Engineer: How does an antibody grip a helical surface that mixes arginines, glutamines and leucines, with an acidic loop alongside? That is the problem at this site on a bacterial STAS domain-containing protein.

The target sequence is: MLKITSHHDPVRQDRSLLIEGRLAGPWVEELRTYCRRTCDDQLPCTRIDLSGVTFIDMDGKLLLTQLWQQGMELLASGCLTRCLVEDITKGSRTIPEGRHGDGTTCSRRSGLSQ

The starting antibody Fv is: VH: QVQLQESGPGLVKPSETLSLTCTVSGFPVSNGAWHWVRQAPGKGLEWLGVIEKGGVTNYNTPFTSRLTISVDTSKNQFSLKLSSVTAADTAVYYCARDGIWPITHWGQGTLVTVSS VL: EIVLTQSPDFQSVTPKEKVTITCRASQSVSEDLHWYQQKPDQSPKLLIKHADILQSGIPSRFSGSGSGTDFTLTINSLEAEDAATYYCQQSYSSIDTFGQGTKLEIK

The predicted pose of the binder on its target:
């Protein structure tokens, strides 16, 4: 299940998206369709906040890559989504930057479901 | 609000490099996807390529060895270089902006003639 | 490469008639098929994005339909100003392609 919420920012004259849940299977196409119908030149979608995403499959990663390549900023706060965003925005990375101790450190392998 | 304007020489000699610049206003060129499309006289639209955020380029197959698209963020411009031109490269050249995911904004177009 | 084939190449049409232009893709492009209008000596203008989403400022007589490989642009009551060349474009692939164009003229 994927929940999509959009916010109009009247100062920036744009729209941000918040997605929550699983970006996988049929829900990837749900997000794609939502972007096709909601984002336009008059009120462009400029940011997508991934902080509520719990799982992303390969098709979900491909969609986020396409959105980023079109100029959408990807916002992430958790380890899973930060590693994914780094992979997308920095190109392919094969070496995790692991840390000892608590919580915020991730590897690329932990960010991928495939 | 987004406006695009092509500039460059209207006449290029065979075997030389065609070089065009698109000046973008109303949106940062560093953010988004930017296309070149051409149209030979009396012919249809031919997609040449795109440069996307992160410097990723995709070129139409016939042009992969001759085409370079690049960005100059300091001038808010992106450019086209097409090497080893022939008369077959005579066309109106358009720069364009992608607005998730169709091309939504087009420049006015500039005619480039390849002639000796 | 995804080839887009439009039909017809040319059509001469009486005002107020319904016009249908088709675009067939050599493989599925999902809903990533877009329609442009180009008048002589002008840049192309986006009419319909993603098969069926009419752009702001485009008259409601224009509509689009289709998914996968078969797409249609419809002008329900042709006006004189609709004389133009129409192109389909796919953005499904990392390499975009245009159809060859359909020229409409008014009888």
């Amino acid at each position: 299940m994927l929940k999509i919420t959009s916010h109009h920012d009247p100062v920036r004259q744009d729209r941000s998206l918040l997605i929550e849940g699983r970006l996988a299977g049929p829900w990837v196409e749900e997000l794609r369709t939502y972007c096709r119908r909601t984002c336009d030149d008059q009120l462009p979608c400029t940011r997508i906040d991934l902080s509520g995403v719990t799982f992303i499959d390969m098709d979900g990663k491909l969609l986020l890559t396409q959105l980023w390549q079109q100029g959408m900023e990807l916002l992430a706060s958790g380890c899973l989504t930060r590693c994914l965003v780094e992979d997308i925005t920095k190109g392919s990375r094969t070496i995790p930057e692991g840390r000892h101790g608590d919580g915020t450190t991730c590897s690329r392998r932990s960010g991928l479901s495939q | 609000q987004v406006q695009l304007q092509e500039s460059g020489p209207g006449l290029v000699k065979p075997s030389e490099t065609l070089s065009l610049t698109c000046t973008v206003s109303g949106f940062p060129v560093s953010n988004g996807a930017w296309h070149w499309v051409r149209q030979a006289p009396g012919k249809g639209l031919e997609w040449l390529g795109v440069i996307e955020k992160g410097g990723v380029t995709n070129y139409n197959t016939p042009f992969t060895s001759r085409l370079t698209i690049s960005v100059d963020t300091s001038k808010n411009q992106f450019s086209l270089k097409l090497s080893s031109v022939t008369a077959a490269d005579t066309a109106v050249y358009y720069c364009a902006r992608d607005g998730i995911w169709p091309i939504t904004h087009w420049g006015q177009g500039t005619l480039v003639t390849v002639s000796s | 490469e995804i080839v887009l084939t439009q039909s017809p190449d040319f059509q001469s049409v009486t005002p107020k008639e319904k016009v249908t232009i088709t675009c067939r893709a050599s493989q599925s492009v999902s809903e990533d098929l877009h329609w442009y209008q180009q008048k002589p000596d002008q840049s192309p203008k986006l009419l319909i994005k993603h098969a069926d989403i009419l752009q702001s400022g485009i008259p409601s007589r224009f509509s689009g339909s289709g998914s996968g490989t078969d797409f249609t642009l419809t002008i329900n009551s042709l006006e004189a100003e609709d004389a133009a060349t129409y192109y389909c474009q796919q953005s499904y692939s990392s390499i975009d392609t245009f159809g060859q164009g359909t020229k409409l003229e008014i009888k």

Analyst: It has to satisfy the polar groups it buries while shielding nonpolar ones from water. All structures and binding outcomes here are computed and would need experimental confirmation. Numbering runs sequentially along each chain, and each round modifies the incumbent, the best design so far.

Engineer: Tell me plainly whether heavy-chain Gly32→Ala/His105→Ala helps or harms binding.

Analyst: Neither, really, as predicted. Heavy-chain position 32 still only grazes the target, while Ala105 gives up histidine's hydrogen bond to target Asp41. That bond appears dispensable, and the starting design stays.

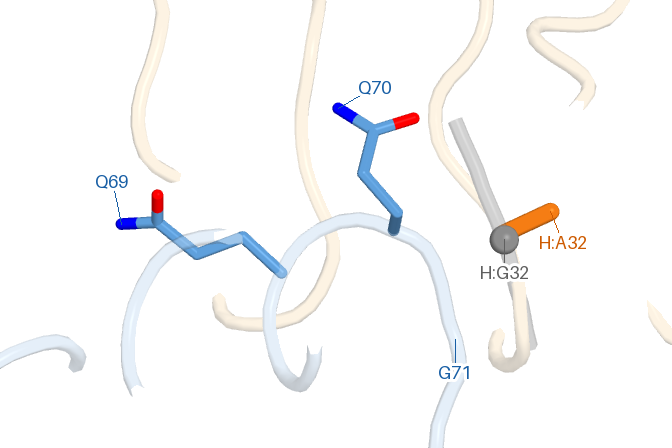
Heavy-chain Gly32→Ala is shown near target Gln69, Gln70 and Gly71, with the old side chain gray, the new one orange and target residues blue. In every panel, a dashed line is a polar contact in that particular model; only those that persist from model to model count as bonds in the text.

Engineer: Assess whether heavy-chain Asn31→Ser/light-chain Asp52→Trp damages binding.

Analyst: It does; predicted binding suffers. Heavy-chain Asn31 rests against target Gly71, and light-chain Asp52 forms a salt bridge with target Arg37. The variant cannot be placed reliably. Trading a charge partner for a bulky ring may be costly, but neither substitution is isolated.

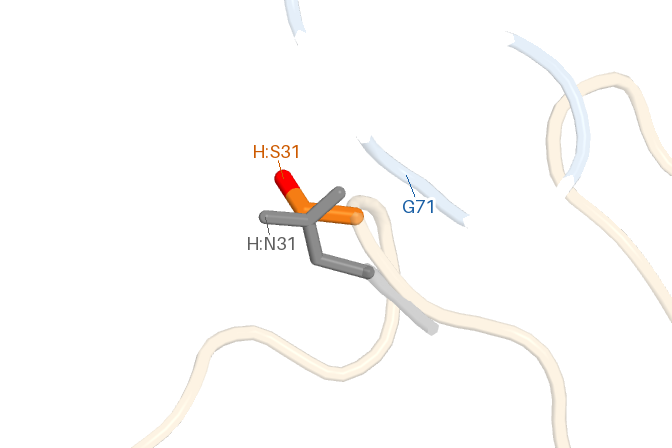
Heavy-chain Asn31→Ser is shown beside target Gly71.

Engineer: How does heavy-chain Trp101→Met compare with the incumbent in affinity?

Analyst: It is predicted to fall short. This CDR-H3 tryptophan lies against target Arg32, Arg36, Leu63, Gln66, Leu67 and Gln70. Methionine yields no dependable pose, probably because a thin, flexible chain cannot replace a broad ring spanning leucines and arginines.

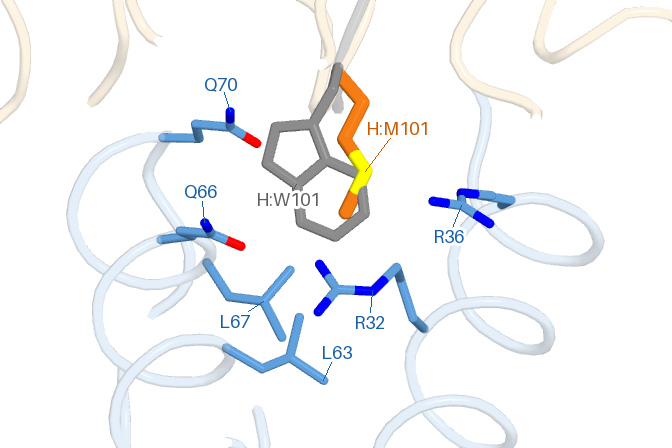
Heavy-chain Trp101→Met is shown among target Arg32, Arg36, Leu63, Gln66, Leu67 and Gln70.

Engineer: Which binds more tightly, heavy-chain Glu52→Leu or the incumbent?

Analyst: The variant, by a large predicted margin, so it becomes the incumbent. Either CDR-H2 side chain sits against target Gln69, but leucine presumably avoids the cost of stripping water from an unpaired charge. Elsewhere in the heavy chain, Ala33 meets target Gln70, while Asn31 and Asp98 lose contacts and His105 loses its hydrogen bond.

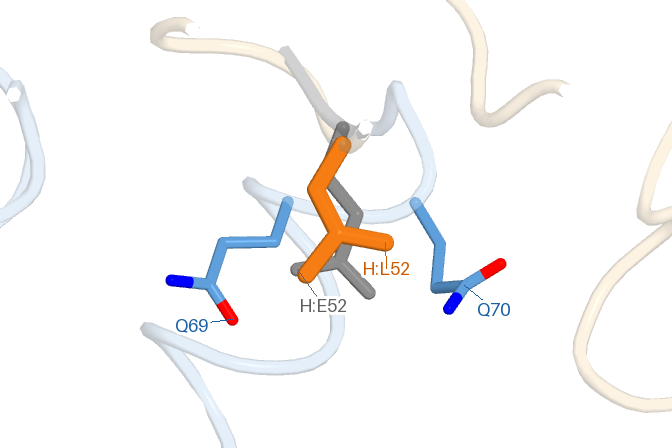
Heavy-chain Glu52→Leu is shown with target Gln69 and Gln70.

Engineer: Does heavy-chain Val56→Ser/Gly99→Gln undermine what the incumbent does well?

Analyst: No, it builds on it, with better predicted binding, and both substitutions carry forward. Heavy-chain Gln99 leans on target Asp41, which glycine hardly reaches, while position 56 stays peripheral. Heavy-chain Asn31 regains target Gly71, and heavy-chain Ala33 eases off target Gln70. The added reach may explain the gain, though credit belongs to the pair.

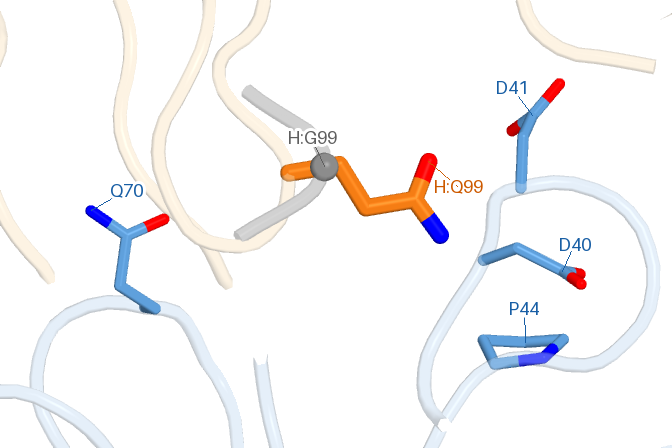
Heavy-chain Gly99→Gln is shown with target Asp40, Asp41, Pro44 and Gln70.

Engineer: Would heavy-chain His105→Tyr/light-chain His50→Glu be preferred over the incumbent?

Analyst: No, the incumbent is predicted to bind far better. Heavy-chain Tyr105 keeps the contact with target Asp41, and light-chain Glu50 adds a salt bridge to target Arg36. However, the pose shifts and light-chain Glu31 loses its own bridge to that arginine. The acids may compete, although the tyrosine could also contribute.

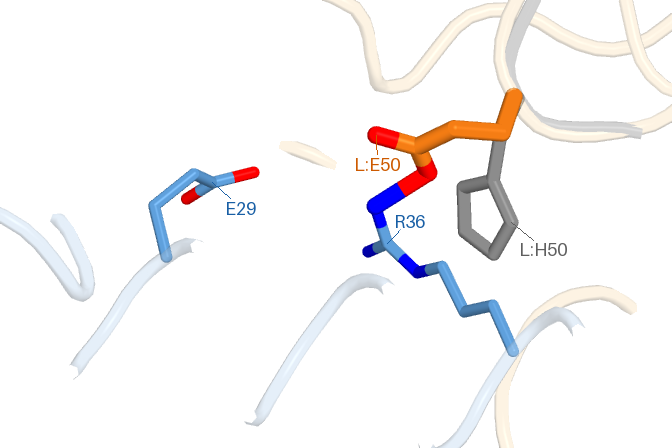
Light-chain His50→Glu is shown near target Glu29 and Arg36, with the old binder laid onto the new pose.

Engineer: Does heavy-chain Gln99→Glu help or harm?

Analyst: Neither, by the predictions, so glutamine stays. Glutamate also lies against target Asp41, and heavy-chain Asp98 gains a hydrogen bond to target Gln70. Tolerance of neighbouring acids suggests that reach matters more than charge here.

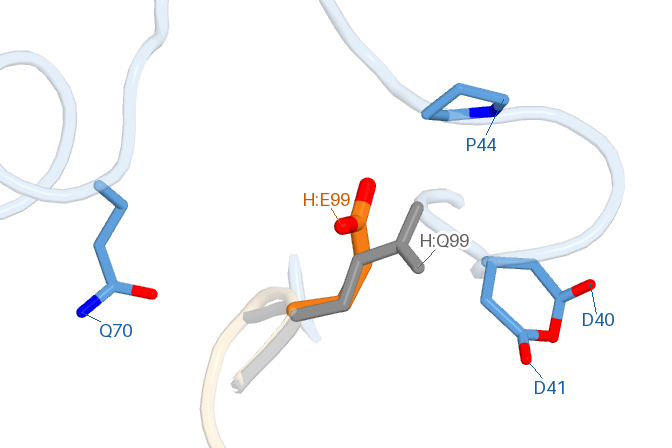
Heavy-chain Gln99→Glu is shown with target Asp40, Asp41, Pro44 and Gln70.

Engineer: Assess whether heavy-chain His105→Val damages binding.

Analyst: It doesn't; modelled binding is stable, and the incumbent stays. Valine lacks histidine's steady contact with target Asp41, again suggesting that this contact contributes little. Heavy-chain Trp101 also loses touch with target Arg36 at no evident cost.

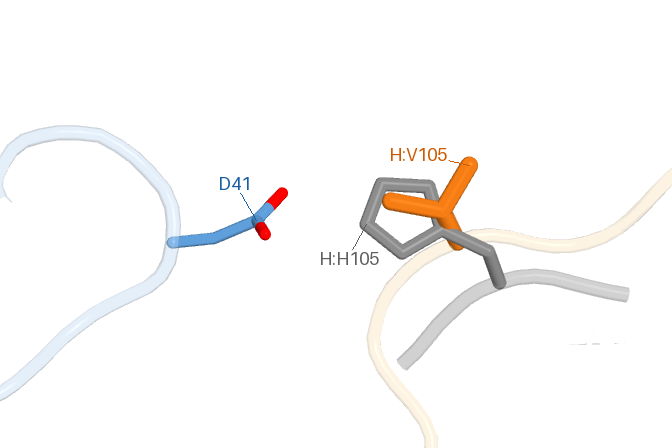
Heavy-chain His105→Val is shown beside target Asp41.

Engineer: How does heavy-chain Ala33→His/light-chain Asp32→Tyr compare in affinity?

Analyst: It is predicted to fall far short of the incumbent. Heavy-chain Ala33 skims target Gln69 and Gln70, while light-chain Asp32 pairs with target Arg36. No trustworthy pose emerges for the variant. Crowding by the larger rings, loss of the salt bridge, or both could be responsible.

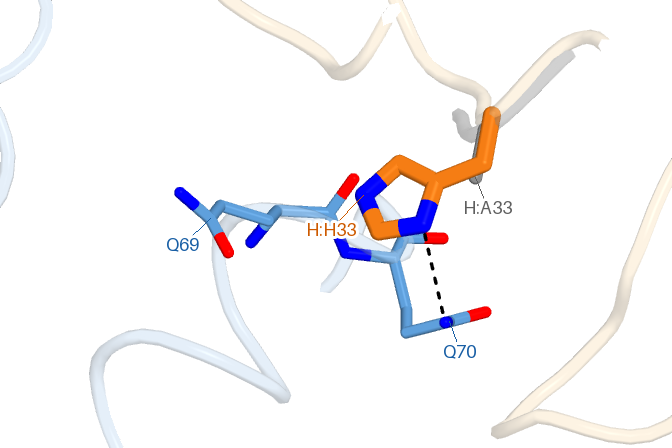
Heavy-chain Ala33→His is shown near target Gln69 and Gln70.

Engineer: Compare light-chain Ser30→Gln/Glu31→Asp with the incumbent: which binds more tightly?

Analyst: The incumbent is expected to. Light-chain position 30 remains marginal, and Asp31 preserves the salt bridge to target Arg36, but heavy-chain Trp101 loses target Leu63. The shorter acid may tug the interface out of place, though the glutamine's effect cannot be separated.

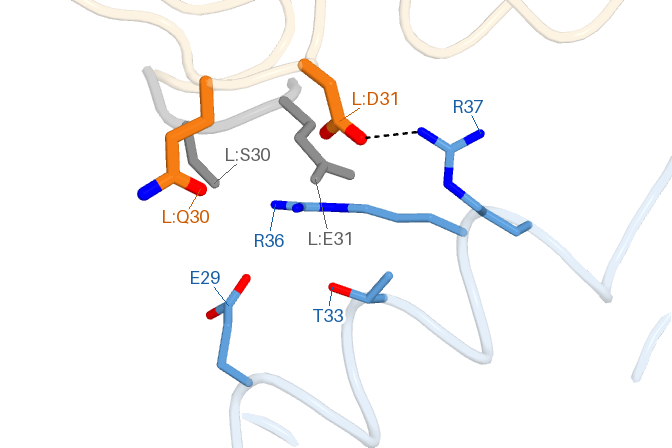
Light-chain Ser30→Gln/Glu31→Asp is shown with target Glu29, Thr33, Arg36 and Arg37.

Engineer: Does light-chain His50→Phe undermine the incumbent's hold?

Analyst: Yes, computed binding weakens. Both rings lie against target Arg36, so histidine's polarity or smaller size may suit this charged neighbourhood better. Heavy-chain Trp101 loses that arginine, but the same loss is harmless in an earlier round, so the contacts don't settle the cause.

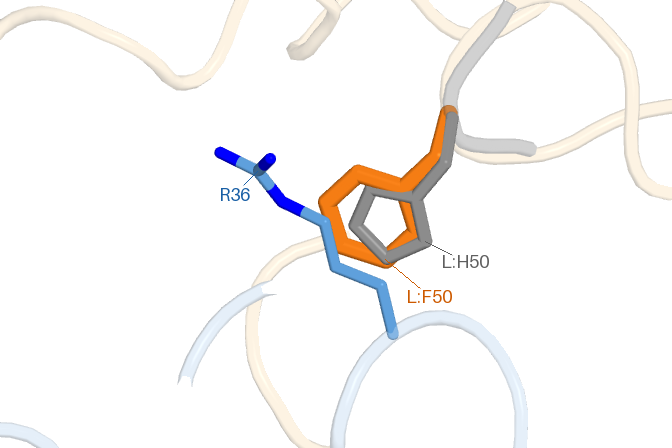
Light-chain His50→Phe is shown beside target Arg36.

Engineer: Would light-chain Asp32→Glu/Ser94→Asn be preferred for engaging the target?

Analyst: No, the incumbent has better predicted binding. Light-chain Glu32 retains the salt bridge to target Arg36, light-chain position 94 makes no lasting contact either way, and light-chain Gln55 gains a hydrogen bond to target Asp41. These contacts leave the decline unexplained.

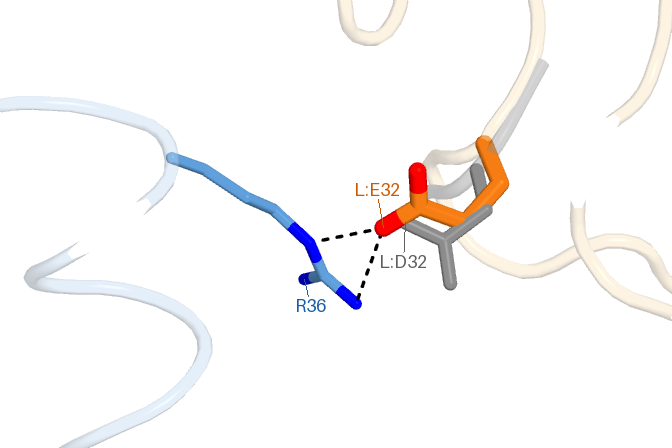
Light-chain Asp32→Glu is shown beside target Arg36.

Engineer: Tell me plainly whether light-chain Glu31→Gln helps or harms.

Analyst: Neither; predicted binding is about the same, and glutamate stays. Glutamine rests against target Arg36 without the salt bridge, suggesting that a polar side chain of this length suffices.

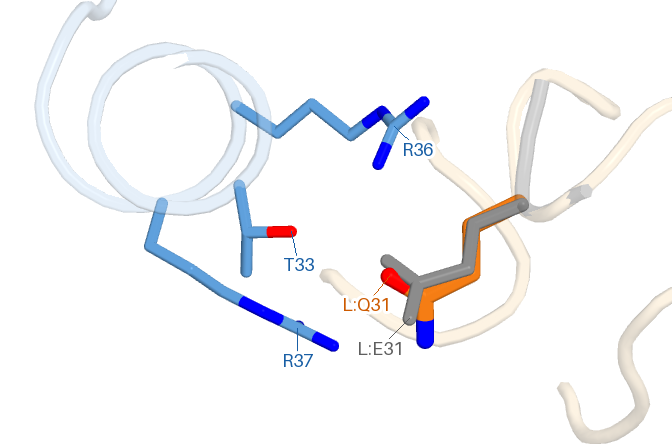
Light-chain Glu31→Gln is shown with target Thr33, Arg36 and Arg37.

Engineer: Does heavy-chain Gly32→Glu/light-chain Ile53→Gln damage binding?

Analyst: It does; modelled binding suffers. Light-chain Gln53 keeps isoleucine's contact with target Arg37 and adds a hydrogen bond to the target's Arg36 backbone. Light-chain Lys49 trades its hydrogen bond to the target's Cys39 backbone for a salt bridge with target Asp40. Heavy-chain Glu32 stays peripheral, while neighbouring Asn31 loses target Gly71. The new polar contacts may not repay the cost of displacing water, but either substitution could be responsible.

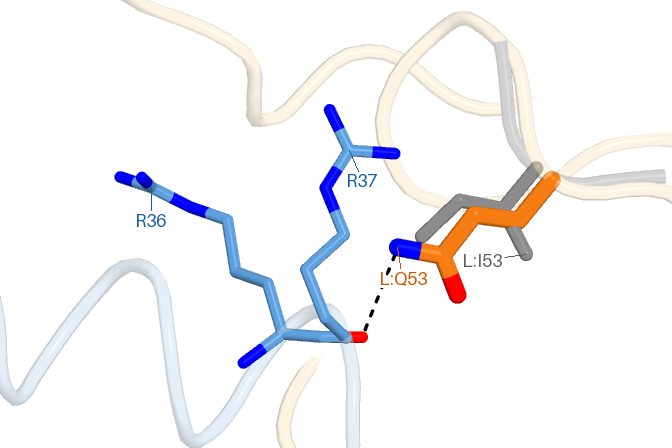
Light-chain Ile53→Gln is shown with target Arg36 and Arg37.

Engineer: How does heavy-chain Gly54→Phe compare with the incumbent in affinity?

Analyst: It falls far short in the predictions. Phenylalanine presses against target Trp68, which glycine only brushes, and heavy-chain Trp101 loses target Arg36. Despite the aromatic contact, this CDR-H2 position may need glycine's small size or backbone freedom.

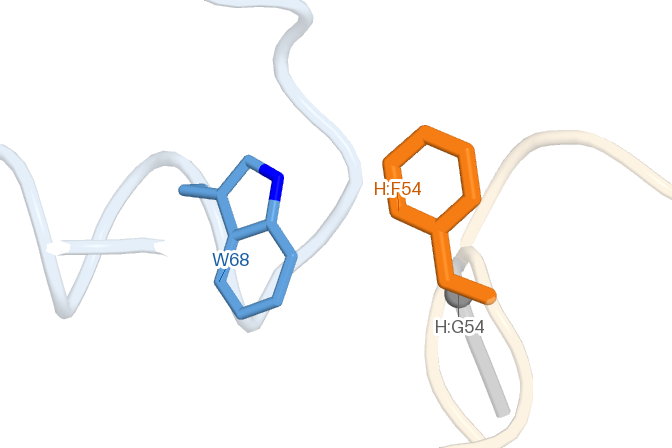
Heavy-chain Gly54→Phe is shown beside target Trp68, with the old binder laid onto the new pose.

Engineer: Which binds more tightly, heavy-chain Asp98→Gln or the incumbent?

Analyst: The variant is predicted to, and it becomes the incumbent. Aspartate scarcely reaches target Gln70, whereas glutamine lies against it and forms a hydrogen bond. Heavy-chain Ile100 and Trp101 also gain contact with target Cys35. A longer, neutral side chain plausibly lets CDR-H3 settle more closely.

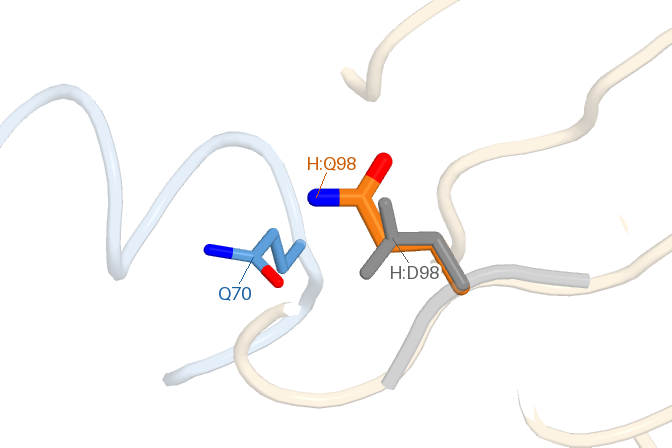
Heavy-chain Asp98→Gln is shown beside target Gln70.

Engineer: Does heavy-chain Ile100→Tyr/light-chain Lys49→Leu undermine what the incumbent does well?

Analyst: Yes, predicted binding is far worse. Heavy-chain Ile100 nestles among target Cys35, Cys39 and Leu67, with a backbone hydrogen bond to target Gln70. Tyrosine keeps target Cys39 but otherwise moves to target Pro44, Cys45 and Met72, hydrogen bonding to the Cys45 backbone. Heavy-chain Gln98 and Gln99 lose their partners, and light-chain Leu49 cannot make lysine's bond to the target's Cys39 backbone. The ring may unseat CDR-H3, though losing lysine could matter too.

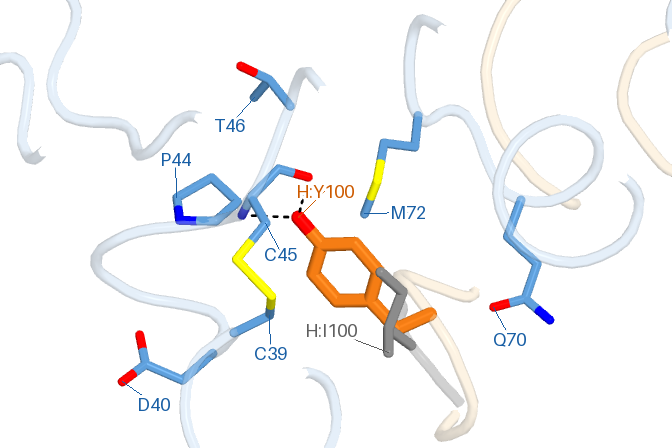
Heavy-chain Ile100→Tyr is shown among target Cys39, Pro44, Cys45, Gln70 and Met72.

Engineer: Which design ranks best overall?

Analyst: The one carrying heavy-chain Glu52→Leu/Val56→Ser/Asp98→Gln/Gly99→Gln, with the light chain unchanged. It is predicted to bind far better than the start, and its interface is modelled with confidence.

Its sequence is: VH: QVQLQESGPGLVKPSETLSLTCTVSGFPVSNGAWHWVRQAPGKGLEWLGVILKGGSTNYNTPFTSRLTISVDTSKNQFSLKLSSVTAADTAVYYCARQQIWPITHWGQGTLVTVSS VL: EIVLTQSPDFQSVTPKEKVTITCRASQSVSEDLHWYQQKPDQSPKLLIKHADILQSGIPSRFSGSGSGTDFTLTINSLEAEDAATYYCQQSYSSIDTFGQGTKLEIK

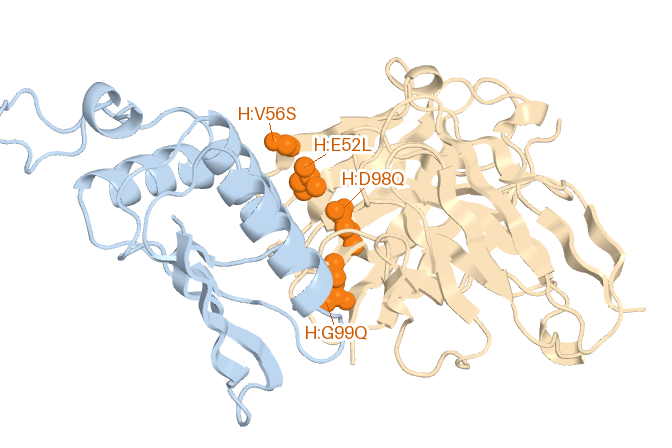
The whole final complex is shown with the target pale blue, the binder pale orange and side chains that differ from the start as orange spheres.

Engineer: What does this target want from a binder?

Analyst: The predictions favor a hydrophobic CDR-H3 centre, with heavy-chain Ile100 and the broad ring of Trp101 covering the patch around target Cys35, Leu63 and Leu67. Around it, they favor heavy-chain Leu52 against target Gln69, neutral heavy-chain Gln98 bonding to target Gln70, and glutamine or glutamate at heavy-chain 99 reaching target Asp41, a gain seen only alongside heavy-chain Ser56.

On the light chain, they favor keeping Asp32 and His50 at target Arg36, Asp52 and Ile53 at target Arg37, and Lys49 at the target's Cys39 backbone, although only His50 among these is varied alone. Light-chain position 31 accepts either glutamate or glutamine.

They discourage bulk at heavy-chain 54 and phenylalanine at light-chain 50. Less certainly, they discourage rings at heavy-chain 33 and 100, and another acid beside target Arg36. An added contact is worth judging by what happens to the rest of the interface.